The target is a bacterial cell surface protein, possibly a single domain of it.

Target sequence: MEIPGRVTDIQSWAFFGNRLISLNIPDSVTNIGIQAFAGNQLTEVHLPKGIKDIKLGTFASNKLQFVIIPDGVTEIKSDAFINNQLTSVTIPDSVMNIEMNAFRDNRLTKVTLGPETTYSSYSFDSTVEIVGGKLIN

Starting binder: DPVPEELLKLLKKRIKKVKSKQARKDGKKVYKILEKNRGRKFKSPMEILRFFLPSMGPVLKESGDKKSNKFFEKVALELLEIAKKAEIASN

All structures and binding effects described here were computed, not measured.

## Trial 1: Lys12→Gly

The Lys12→Gly variant's predicted engagement with the target held steady, so the starting design remained the incumbent, the best design so far. Neither residue at this helix 1 position made lasting contact with the target.

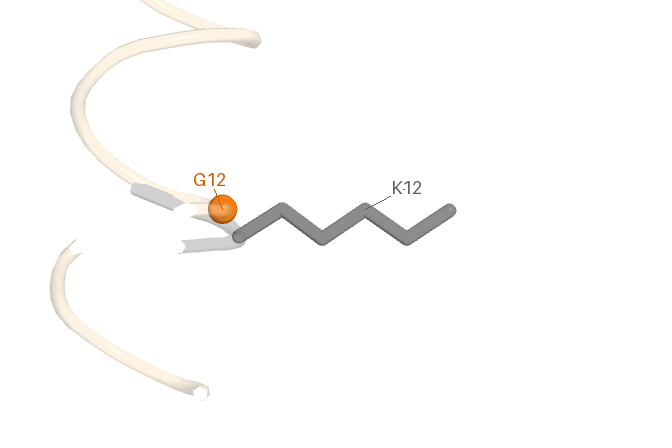
Lys12→Gly, with the old side chain gray and the new residue orange; target residues, blue in close-ups, are too distant to appear. Here and below, any dashes link polar atoms that lie close in one sampled model; the discussion ignores those that don't recur across predictions.

## Trial 2: Gly57→Leu

Against the incumbent, Gly57→Leu lost heavily on predicted binding. Gly57, in helix 3, had only grazed target Trp13 and Phe16. Leucine packed against both, but binder Leu53 lost its backbone hydrogen bond to Trp13, and binder Arg50 and Pro58 came away from target Ile82 and Phe16, respectively. The added bulk probably kept the helix from seating closely.

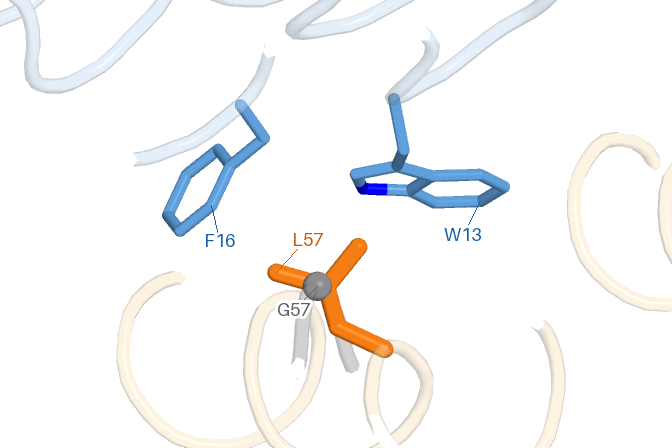
Gly57→Leu beside target Trp13 and Phe16.

## Trial 3: Glu73→Gly

With Glu73→Gly swapped in, the design was predicted to be a much weaker binder. From helix 4, glutamate had hydrogen-bonded to target Ser12 and rested against Ile34. Glycine merely brushed target Trp13 and Ile34, and binder Asn69 lost contact with target Gln11. Besides removing interactions, glycine may have loosened the helix.

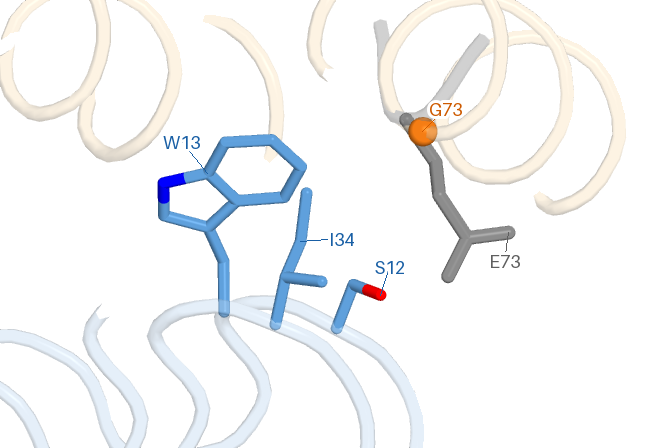
Glu73→Gly with target Ser12, Trp13 and Ile34.

## Trial 4: Asn69→Phe

On this prediction, Asn69→Phe made binding weaker. Both residues packed from helix 4 against target Gln11 and Ser12, but only asparagine hydrogen-bonded to the Ser12 backbone. A nonpolar ring seemed a poor exchange for an amide at this polar patch.

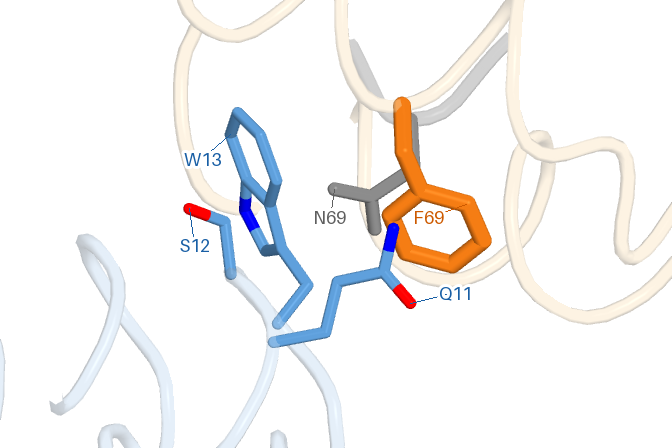
Asn69→Phe with target Gln11, Ser12 and Trp13.

## Trial 5: Pro58→Leu

The Pro58→Leu variant's modelled engagement with the target intensified, and it became the incumbent. Leucine, like proline, lay against target Phe16, while binder Lys61 gained a hydrogen bond to the backbone of target Gly17. Leucine may have fitted the ring better, or steadied helix 3 by supplying the backbone NH that proline lacks.

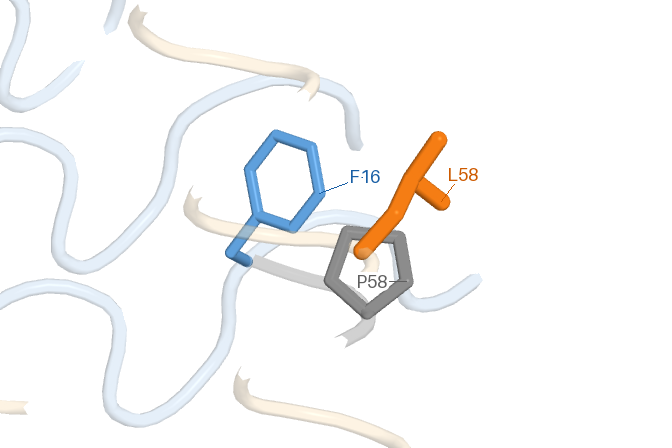
Pro58→Leu beside target Phe16.

## Trial 6: Leu34→Gly

Leu34→Gly fell far behind the new incumbent on computed binding. Neither residue at this helix 2 position had steady target contact, yet the interface shifted. Binder Arg50 stopped packing against target Asp79 and Ile82, and binder Leu58 left target Phe16, although binder Leu49 reached target Leu56. Leu34 probably supported the fold that positioned the binding helices.

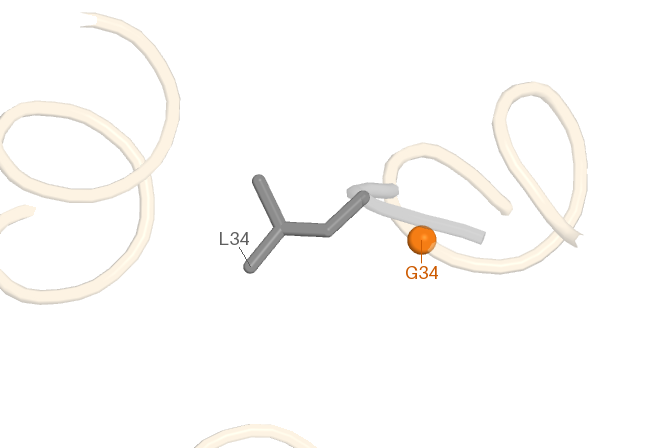
Leu34→Gly, with the old binder overlaid on the new pose and no target residue near enough to draw.

## Trial 7: Ala76→Leu

Introducing Ala76→Leu left a far weaker binder in the prediction. Alanine in helix 4 had lightly touched target Trp13, Ile34 and Leu56, and leucine packed against all three. The contacts alone did not explain the loss, though the space may have been too tight for leucine.

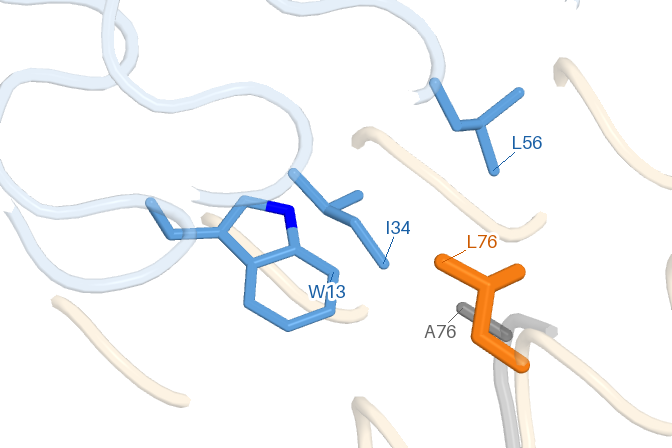
Ala76→Leu among target Trp13, Ile34 and Leu56.

## Trial 8: Leu80→Asn

As modelled, Leu80→Asn made little difference to binding, and the incumbent stayed. Leucine in helix 4 had contacted target Leu56 and Ser78, whereas asparagine kept only Leu56. A hydrophobic side chain was apparently not essential here.

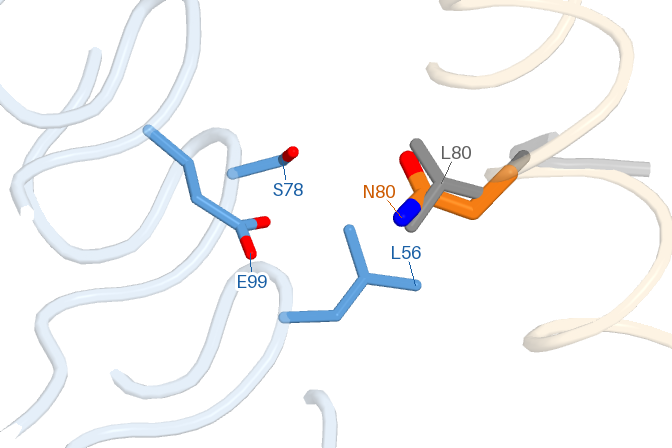
Leu80→Asn with target Leu56, Ser78 and Glu99.

## Trial 9: Leu80→Phe

The Leu80→Phe variant's predicted hold on the target weakened. Phenylalanine preserved the packing against target Leu56 and Ser78, but binder Lys84, one turn along, lost its salt bridge to target Glu99. Since asparagine had been tolerated, the likely trouble was a large ring disturbing its neighbour.

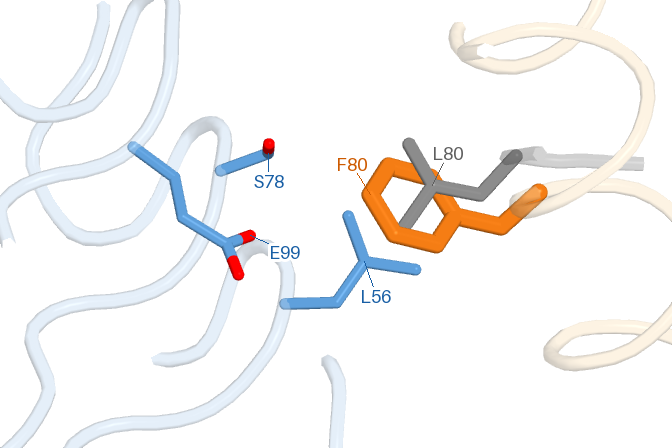
Leu80→Phe with target Leu56, Ser78 and Glu99.

## Trial 10: Asn91→Gln

Against the incumbent, Asn91→Gln roughly tied on predicted binding and was not kept. The binder's terminal asparagine had both packed against and hydrogen-bonded to target Tyr122, which glutamine scarcely reached. These loop contacts therefore seemed to contribute little.

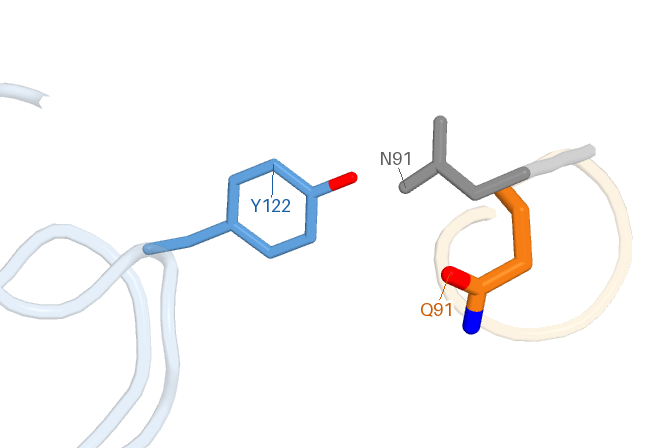
Asn91→Gln beside target Tyr122.

## Trial 11: Leu53→Thr

With Leu53→Thr in place, the design was expected to bind more weakly. Threonine in helix 3 retained the backbone hydrogen bond to target Trp13 and the contact with Gln35, but lost target Leu56. Binder Leu49 picked up that contact, apparently without making up for leucine's longer nonpolar reach.

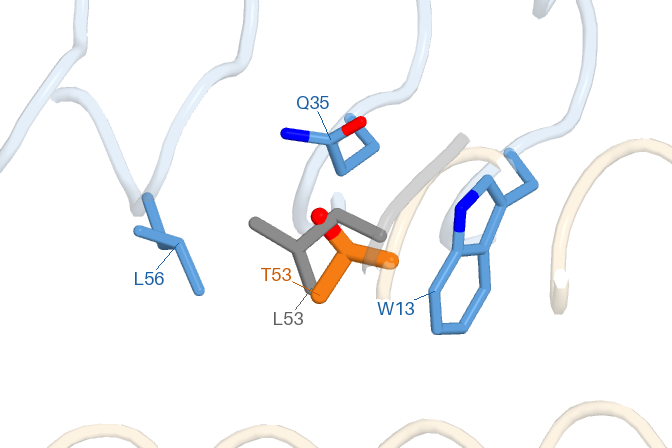
Leu53→Thr with target Trp13, Gln35 and Leu56.

## Trial 12: Phe72→Asn

By computation, Phe72→Asn made binding much weaker. Both residues packed from helix 4 against target Trp13, so the mere presence of a contact did not explain the difference. A small polar amide probably could not replace the broad aromatic surface that phenylalanine offered the indole.

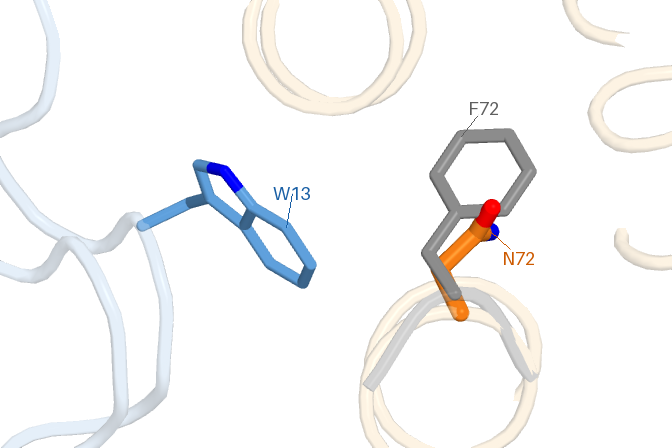
Phe72→Asn beside target Trp13.

## Trial 13: Leu77→Arg

The Leu77→Arg variant's computed engagement with the target faded. Leucine in helix 4 had skimmed target Ile34 and Leu56, while arginine made no persistent contact. Even the rim of this hydrophobic patch may have preferred nonpolar cover to a charge.

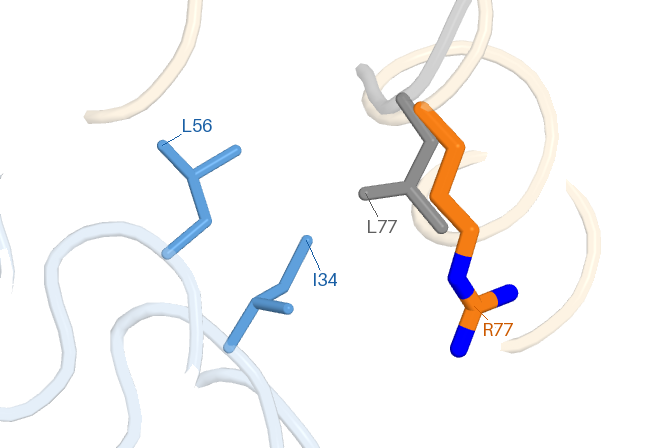
Leu77→Arg with target Ile34 and Leu56.

## Trial 14: Lys84→Ile

Lys84→Ile lost to the incumbent on modelled binding. Lysine in helix 4 had formed a salt bridge with target Glu99, whereas isoleucine only grazed target Ser78. The missing charge pair was the likely cause, echoing Leu80→Phe.

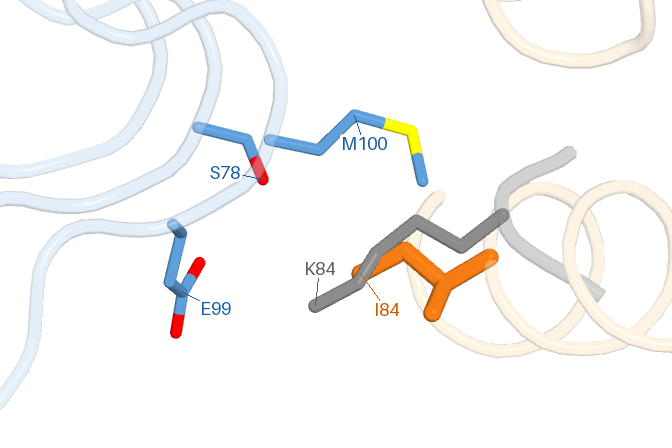
Lys84→Ile with target Ser78, Glu99 and Met100.

## Trial 15: Lys84→Arg

Swapping in Lys84→Arg gave a design predicted to bind much like the incumbent, so lysine stayed. Arginine kept the salt bridge to target Glu99, and added a hydrogen bond to target Ser78 and packing against Met100. Taken with the isoleucine result, this suggested that positive charge mattered more than the extra contacts.

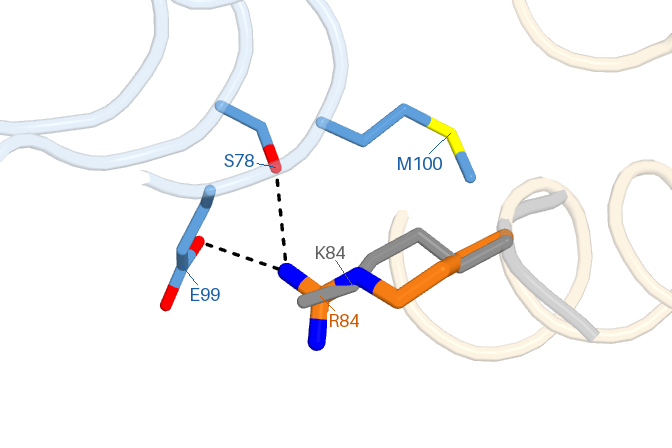
Lys84→Arg with target Ser78, Glu99 and Met100.

## Trial 16: Pro54→Asp

On this prediction, Pro54→Asp made binding stronger, and the mutation joined Leu58 in the incumbent. Both residues lay against target Phe16, so the contacts offered no explanation. Aspartate is no obvious partner for a phenyl ring, and the benefit may instead have come from relieving helix 3 of a proline.

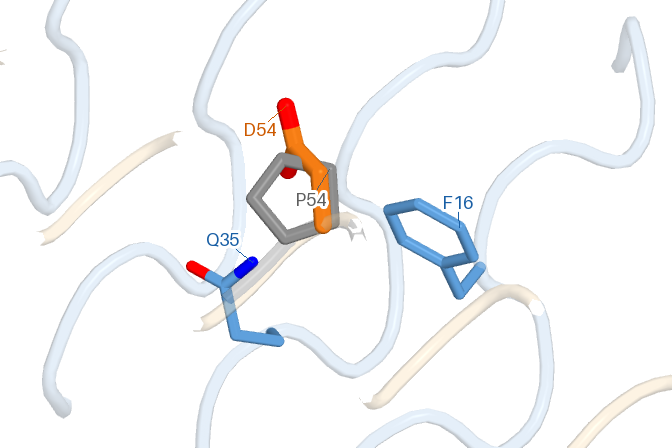
Pro54→Asp with target Phe16 and Gln35.

## Trial 17: Arg50→Tyr

Against that incumbent, Arg50→Tyr lost on predicted binding. From helix 3, arginine had formed a salt bridge with target Asp79, hydrogen-bonded to Gln35 and packed against Asp79 and Ile82. Tyrosine instead lay against target Ala60 and hydrogen-bonded to Ser61, while binder Lys61 lost its packing against target Phe16 and its hydrogen bond to Asn18. The neutral ring's new contacts apparently could not repay these losses.

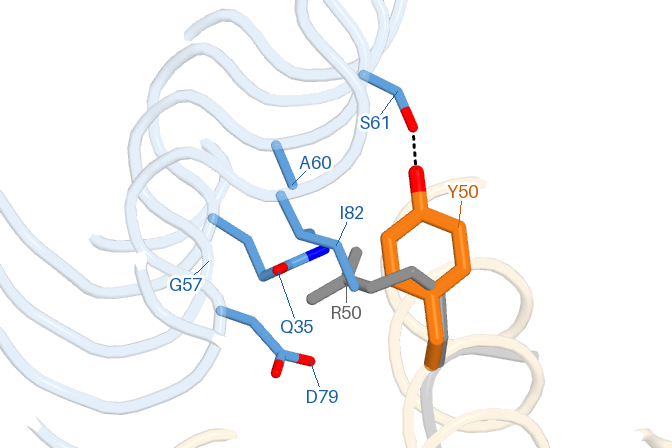
Arg50→Tyr with target Gln35, Gly57, Ala60, Ser61, Asp79 and Ile82.

## The resulting design

The best design carried Pro58→Leu and Pro54→Asp. It was predicted to bind far better than the starting design, and its interface was modelled with confidence.

Final binder: DPVPEELLKLLKKRIKKVKSKQARKDGKKVYKILEKNRGRKFKSPMEILRFFLDSMGLVLKESGDKKSNKFFEKVALELLEIAKKAEIASN

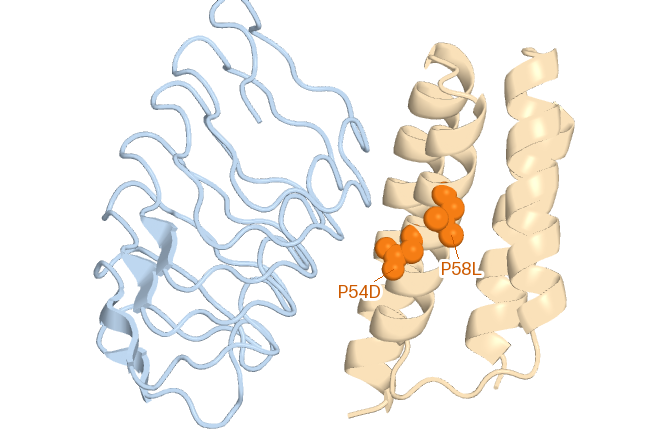
The final complex, with the target pale blue, the binder pale orange and the side chains changed from the start shown as orange spheres.

## What the target wanted

The predictions favored a binder whose helices 3 and 4 sat closely over the target's hydrophobic loop residues Trp13, Phe16, Ile34 and Leu56. On the binder, that meant an aromatic ring at 72, leucines at 53, 58 and 77, and small residues at 57 and 76. Aspartate was preferred to proline at 54.

Around this centre, they favored matched polar partners: binder Asn69 and Glu73 for target Ser12, binder Arg50 for target Asp79, and lysine or arginine at binder position 84 for target Glu99. Binder positions 12 and 91 tolerated the changes tried, and 80 accepted asparagine.

The computed outcomes argued against adding bulk at binder positions 57, 76 or 80, giving up either salt bridge, or stripping the side chain from Leu34, which seemed to support the interface from behind. Extra contacts alone were no guarantee of stronger predicted binding.